# Fitting a nanobody to a histidine kinase surface

A phenylalanine on a helix is the most distinctive residue of this site on a histidine kinase from Bacteroidota. Around it lie a second phenylalanine, a partly hydrophobic strand and loops bearing acidic side chains. The binder is a 116-residue nanobody. Structures and outcomes alike come from computational modelling, and none has been measured.

Target sequence, possibly a single domain: METKVQFKFFIIDDNFFCANLHKQYLTNMNYNDITLFANSRDCIDNLDQNPDIIFLDHNMEDIVGLEVLKKIKSYNPNIYVIMVLRQESIKTVVDALKFGAFDYLIKGNDVNEKMTMIITKIITIREQLKKNMFGFN

Starting nanobody: QVQLVESGGGLVQPRGSLRLSCAASGFTSSISWMSWYRQAPGKEREMVSTINISSGKANYSDSVKGRFTISRDNAKNTVYLHMNSLKPEDTAVYYCNAVTTKGDPWGQGTQVTVSS

Here is the predicted structure of the unmutated complex.
Amino acid sequence: METKVQFKFFIIDDNFFCANLHKQYLTNMNYNDITLFANSRDCIDNLDQNPDIIFLDHNMEDIVGLEVLKKIKSYNPNIYVIMVLRQESIKTVVDALKFGAFDYLIKGNDVNEKMTMIITKIITIREQLKKNMFGFN
Amino acid sequence: QVQLVESGGGLVQPRGSLRLSCAASGFTSSISWMSWYRQAPGKEREMVSTINISSGKANYSDSVKGRFTISRDNAKNTVYLHMNSLKPEDTAVYYCNAVTTKGDPWGQGTQVTVSS
């Protein structure tokens, strides 16, 4: 499979156990371009690295995750932001989707399976866009 | 670049205590987390504890919660692992790791042996 889609990932989480676990899931899927950020400011300061996909922890101490989401989407609306939540809250999920999050996942559940599903959705979107570009008369 | 040097390992009796140190040098402003890992003979290296350098927030594996404490001294660019209530299963080589913007260097390791 020489044409596997490559992505640049950011993972933002103040807890390294969580950030590293999520990185390990991506590495197990053969993604190797992964940068971890321990705080929101360092992530924002490095958006010029042009990440494709960001896993953003909502429960950070320095900046509320929804404010970080808004800053990311203002910088580049094409970045796929996935909100990482401690517990499902209807209000938080609605706000995240309203402000442009692509999807969300809940810590401690079936994170590996959910990340796989989300990345598959993104791959499907990218392949459809590619087919429309090259298959158009 | 960041270099890490561990110290403080040794032989200790069960229920004893030990303090490990990890001194960082070089481009230390790039460090986001510092962590302790350990590797017992014939086992995989496992994360023991981690500390967020900017916030001081500490996290622990379940096997060491309540017995080990990680702390930092940012003025000295040093992280400590205070190990209490040591058990024979804590016997391992302990490694320091830093997560930085320019790579994730490892120290050389320090042996901790808890007699049985």

Numbering runs sequentially along each chain and follows no antibody convention. At the start, the helical phenylalanine, target F16, contacts binder W33, M47, T50 and V99, while the binder's CDR2 loop makes polar contacts with target D14 and A38. Each candidate introduces substitutions into the working design, the best nanobody so far, and is compared with it.

## 1. S35L and S55R

Binder S35, in CDR1, only grazes target F16, and S55, in CDR2, lies at the limit of contact with target E61. With S35L and S55R, predicted affinity goes up, and this candidate becomes the working design.

L35 packs against F16 and R55 forms a salt bridge with E61, although binder W33 stops packing against target D14. Both new side chains plausibly span gaps that serine leaves open, but this pair cannot apportion the gain.

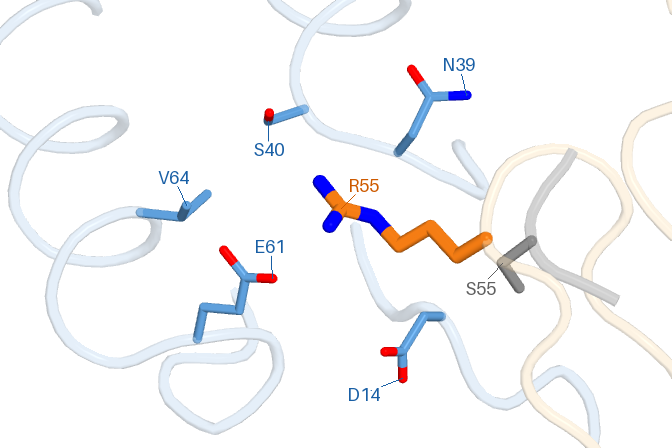
S55R near target D14, N39 and E61, with the old side chain gray, the new one orange and target residues blue. The close-ups each come from a single predicted structure, whose polar contacts are dashed; the text follows the consensus of the predictions, so the two can differ.

## 2. L35S

L35S restores serine where the binder's leucine rests on target F16. The modelled interaction suffers greatly, so leucine stays.

No reliable binding pose emerges, even with R55 present. The hydrophobic contact with F16 therefore appears important in this background.

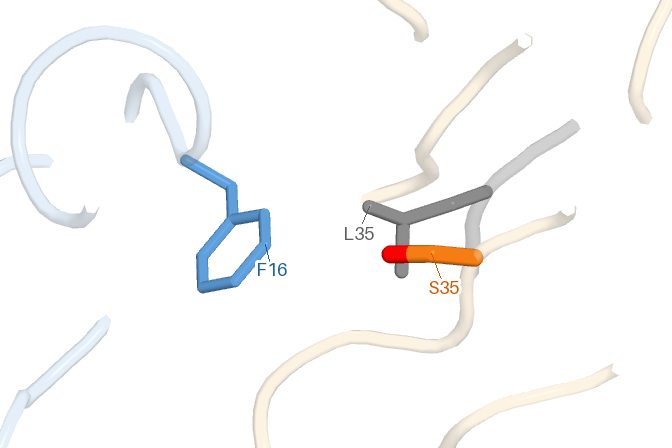
L35S beside target F16.

## 3. S32N

Consider S32N, which enlarges a CDR1 serine that just brushes target A38. Relative to the working design, predicted affinity is lowered, and serine is retained.

N32 packs against A38, but the salt bridge from binder R55 to target E61 disappears. A small local gain may be costing a more useful contact elsewhere.

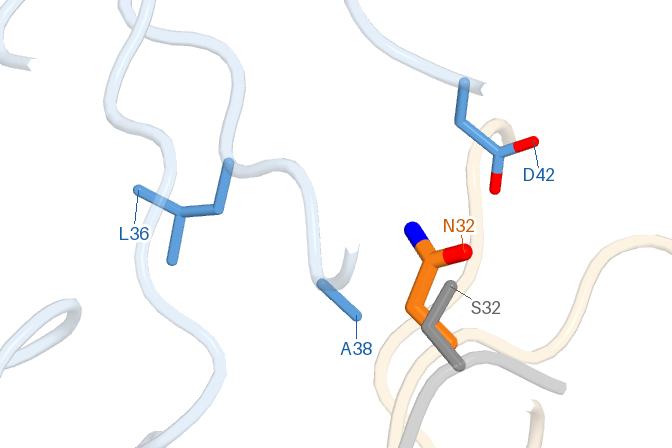
S32N with target L36, A38 and D42.

## 4. S32R and N52Y

S32R alters the same marginal contact, while N52Y replaces a CDR2 asparagine that hydrogen-bonds to the backbone of target D14 and A38. Together they are predicted to destabilize the complex severely, and neither is kept.

The model cannot place this binder with confidence. Tyrosine is unlikely to reproduce the compact amide's bonds, though the arginine may also interfere.

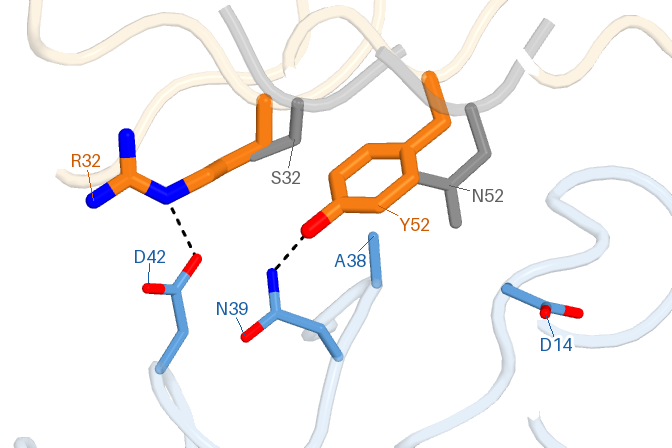
N52Y and S32R with target D14, A38, N39 and D42.

## 5. L35W and K57H

Binder L35 contacts target F16. Binder K57, in CDR2, packs against target D14 and forms a salt bridge with it, but also sits near the like charge of target R86. With L35W and K57H, predicted affinity drops steeply, and the working design stands.

No dependable pose is found. Tryptophan may overfill the space beside F16, although its effect cannot be separated from that of histidine.

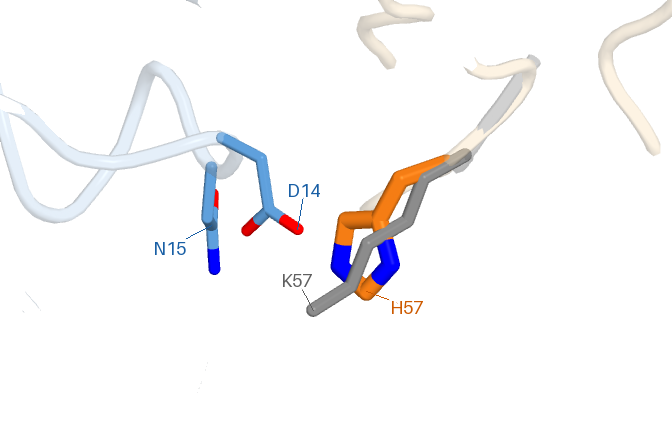
K57H near target D14 and N15, with the variant laid onto the earlier design's pose.

## 6. W33D and R55K

Binder W33, in CDR1, hydrogen-bonds to the backbone of target D14 and lies against target F16, L36, F37 and A38. Binder R55 pairs with target E61. In the W33D/R55K variant, the computed interaction suffers badly, and both substitutions are dropped.

The pose becomes uncertain. Lysine preserves the positive charge, so the likelier cause is aspartate, which trades a broad ring for a negative charge near hydrophobic and acidic groups.

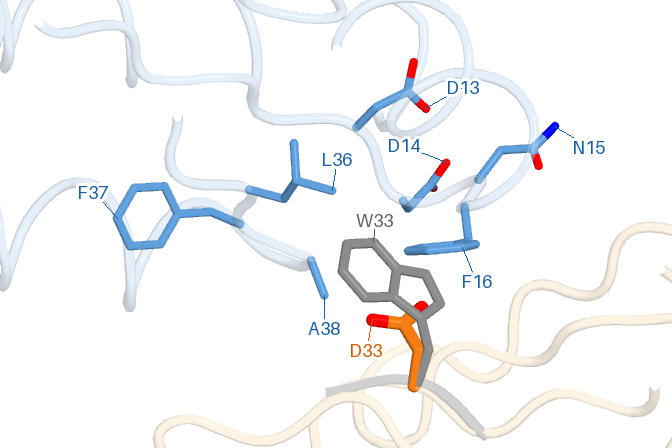
W33D with target D14, F16, L36, F37 and A38, the variant laid onto the earlier design's pose.

## 7. N59L

Consider N59L, at a CDR2 position that packs against target N15 and F17. Predicted affinity is lowered far below that of the working design, which is retained.

Leucine keeps only the F17 contact. Binder W33 gains packing with target D14, T101 with target F37, and D104 a salt bridge with target K23. However, W33 loses its hydrogen bond to the D14 backbone, N52 its bond to the A38 backbone, and binder T50 its contact with F17. The interface seems to shift, and the new contacts apparently fail to compensate.

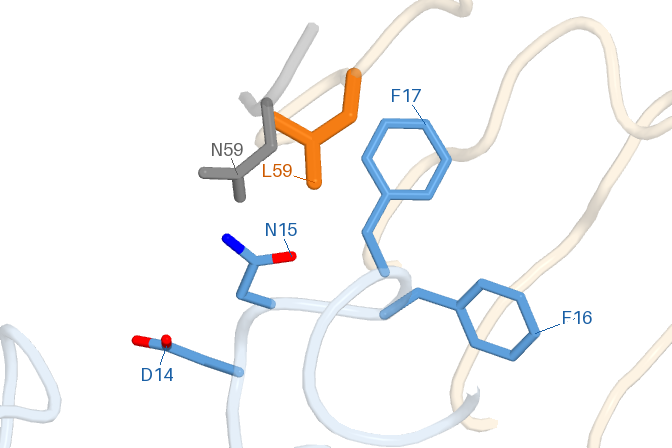
N59L with target D14, N15, F16 and F17.

## 8. N52Q and K57N

N52Q lengthens the binder amide that bonds to the backbone of target D14 and A38, and K57N removes the lysine paired with D14. The combination is predicted to destabilize the complex greatly and is discarded.

No convincing pose remains. Hydrogen bonds depend on precise geometry, so one extra methylene could matter, but K57N may contribute.

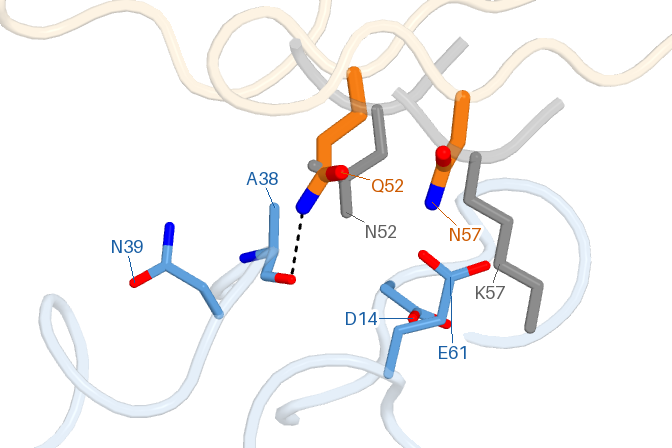
N52Q and K57N with target D14, A38, N39 and E61.

## 9. W33M and N59E

Binder W33 bridges target D14, F16 and the L36 to A38 stretch, while binder N59 touches target N15 and F17. With W33M and N59E, predicted affinity falls sharply, leaving the working design unchanged.

The binder's placement is unresolved. Methionine lacks tryptophan's flat face and ring NH, and glutamate brings charge toward an aromatic ring. Either could be responsible.

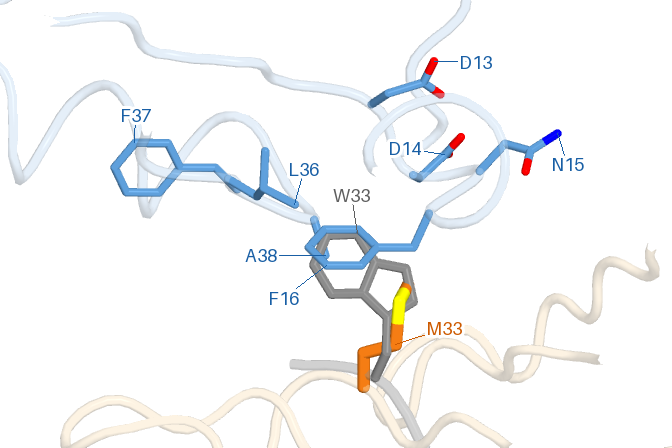
W33M with target D14, F16, L36, F37 and A38.

## 10. K57S

K57S shortens the binder lysine that forms a salt bridge with target D14 near target R86. The modelled interaction benefits, and this candidate becomes the working design.

S57 hydrogen-bonds to D14. It probably helps by keeping a polar contact while removing repulsion from R86. The value of a salt bridge depends on the charges around it.

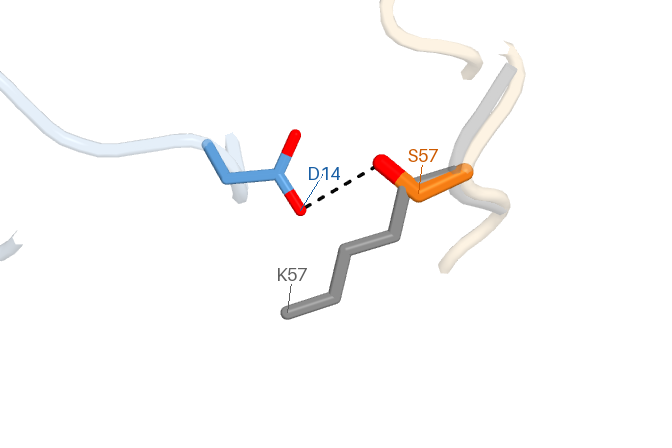
K57S beside target D14.

## 11. W33V and N52E

Consider W33V and N52E. Both original binder residues bond to the backbone of target D14 and contact target A38, and W33 also covers target F16, L36 and F37. Predicted affinity is greatly lowered, so the pair is set aside.

No trustworthy pose results. Neither new side chain normally donates a hydrogen bond, valine covers little surface, and glutamate may repel D14.

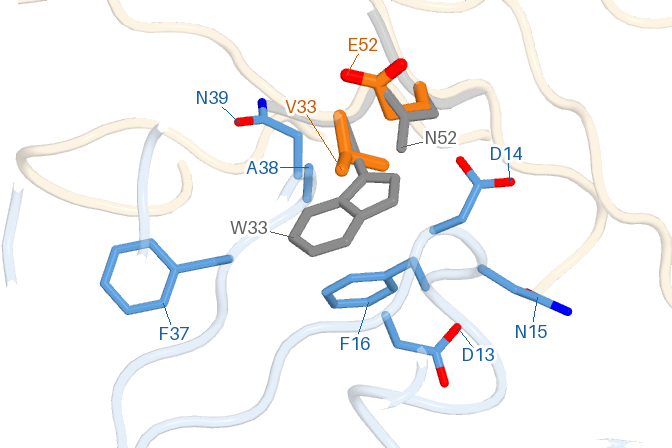
W33V and N52E with target D14, F16, F37 and A38, the variant laid onto the earlier design's pose.

## 12. N59V

N59V puts a branched hydrophobic residue where the binder's asparagine meets target N15 and F17. It is predicted to destabilize the complex markedly, and asparagine stays.

Valine makes no consistent target contact, and binder T50 and S61 both lose F17. Taken with N59L, this suggests that the amide helps seat the binder in a way these aliphatic groups cannot.

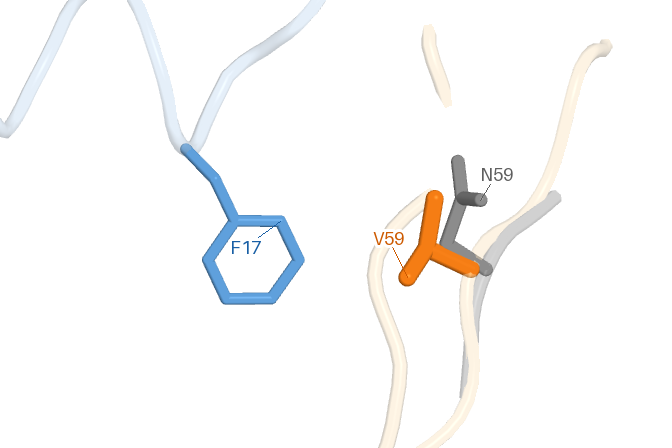
N59V near target F17, with the old binder laid onto the new pose.

## 13. N52Q and R55G

Binder N52 bonds to the backbone of target D14 and A38, and in the current working design R55 forms its salt bridge with D14. With N52Q and R55G, predicted affinity goes far down, and neither is adopted.

The model settles on no clear pose. Glutamine may misplace the amide, while glycine removes a charge pair and could loosen the loop.

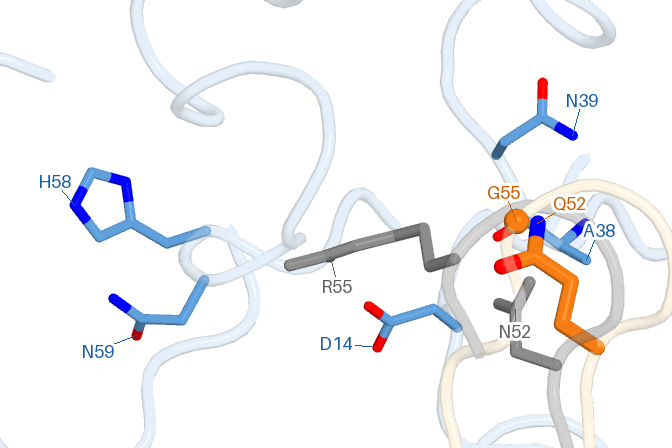
N52Q and R55G with target D14, A38 and N39.

## 14. S32T and W33F

Binder S32 skims target A38, beside W33 with its hydrophobic contacts and its bond to the target D14 backbone. In the S32T/W33F variant, the predicted interaction suffers heavily, so the working design remains.

The pose is again unreliable. Phenylalanine is aromatic but smaller and has no NH, suggesting that aromaticity alone is insufficient, though threonine may share the blame.

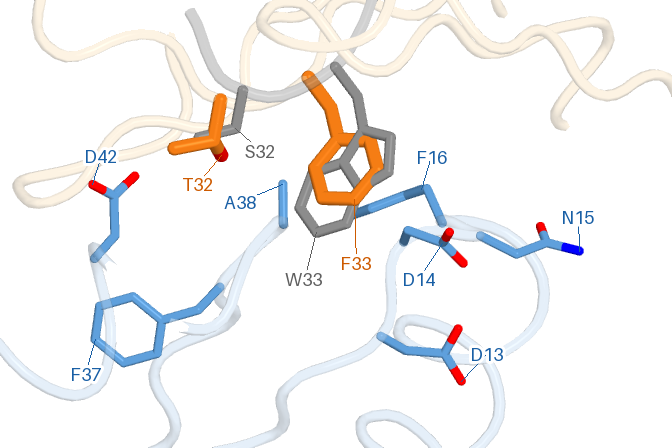
W33F and S32T with target D14, F16, F37, A38 and D42.

## 15. L35M and V99Y

Consider L35M and V99Y. Binder L35 and V99, the latter in CDR3, both pack against target F16. Relative to the working design, predicted affinity is raised, and both substitutions are carried forward.

M35 and Y99 maintain contact with F16, and Y99 also packs against target L36 and hydrogen-bonds to its backbone. Tyrosine's reach is a plausible source of the gain, but flexible methionine may help accommodate it.

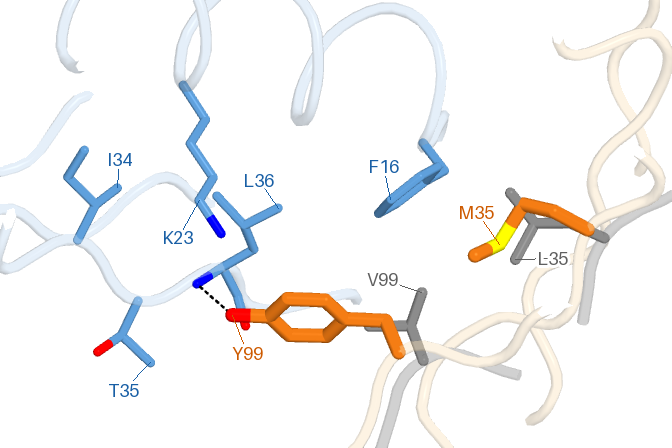
V99Y and L35M with target F16, K23, I34, T35 and L36.

## 16. W33A and S57A

Binder W33 now touches target A19 as well as its earlier partners, and binder S57 hydrogen-bonds to target D14. W33A and S57A together are predicted to destabilize the complex severely and are not retained.

No secure pose is obtained. The alanines remove both side chains' capacity to bond with D14, along with a large packing surface, which is probably the greater loss.

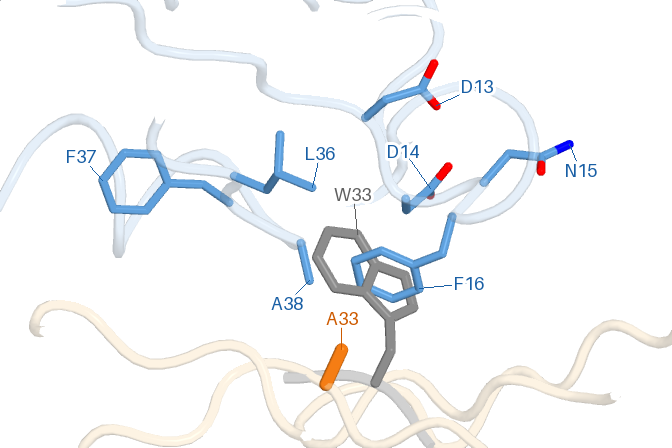
W33A with target D14, F16, L36, F37 and A38.

## The resulting design

Candidate 15 is the best overall, with a confidently modelled interface and predicted binding far better than at the start. It carries S35M, S55R, K57S and V99Y.

Final nanobody: QVQLVESGGGLVQPRGSLRLSCAASGFTSSISWMMWYRQAPGKEREMVSTINISRGSANYSDSVKGRFTISRDNAKNTVYLHMNSLKPEDTAVYYCNAYTTKGDPWGQGTQVTVSS

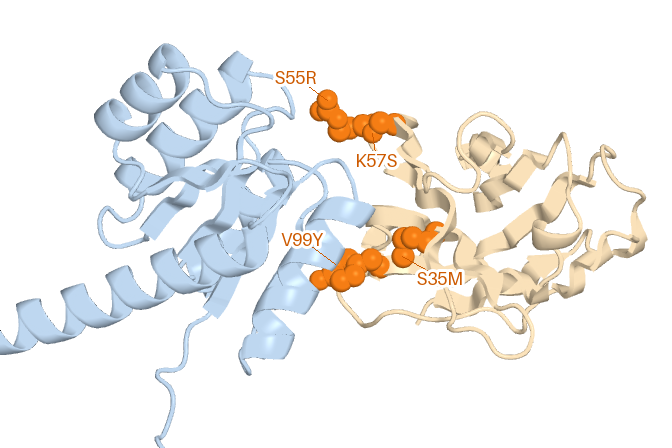
The whole final complex, with the target pale blue, the binder pale orange and side chains that differ from the start as orange spheres.

## What this target wants from a binder

The predictions favor hydrophobic packing around target F16 and F17. Binder position 35 suits leucine or, alongside Y99, methionine, and tyrosine at 99 extends the contact to target L36. Binder M47 and T50 touch both phenylalanines, although neither is varied here.

Binder W33 and N52 appear to anchor the interface through the backbone of target D14 and A38. Every candidate replacing either fares much worse in the model, though each also carries a second substitution.

At the polar edge, the predictions favor arginine at binder position 55, facing target D14 and E61, a small neutral hydrogen-bonding residue at 57, and asparagine at 59 beside target N15 and F17. They disfavor lysine at 57 near target R86, leucine or valine at 59, a return to serine at 35, and asparagine in place of S32. Added contacts seem most useful when they leave the existing hydrogen bonds and salt bridges to D14, A38 and E61 supported.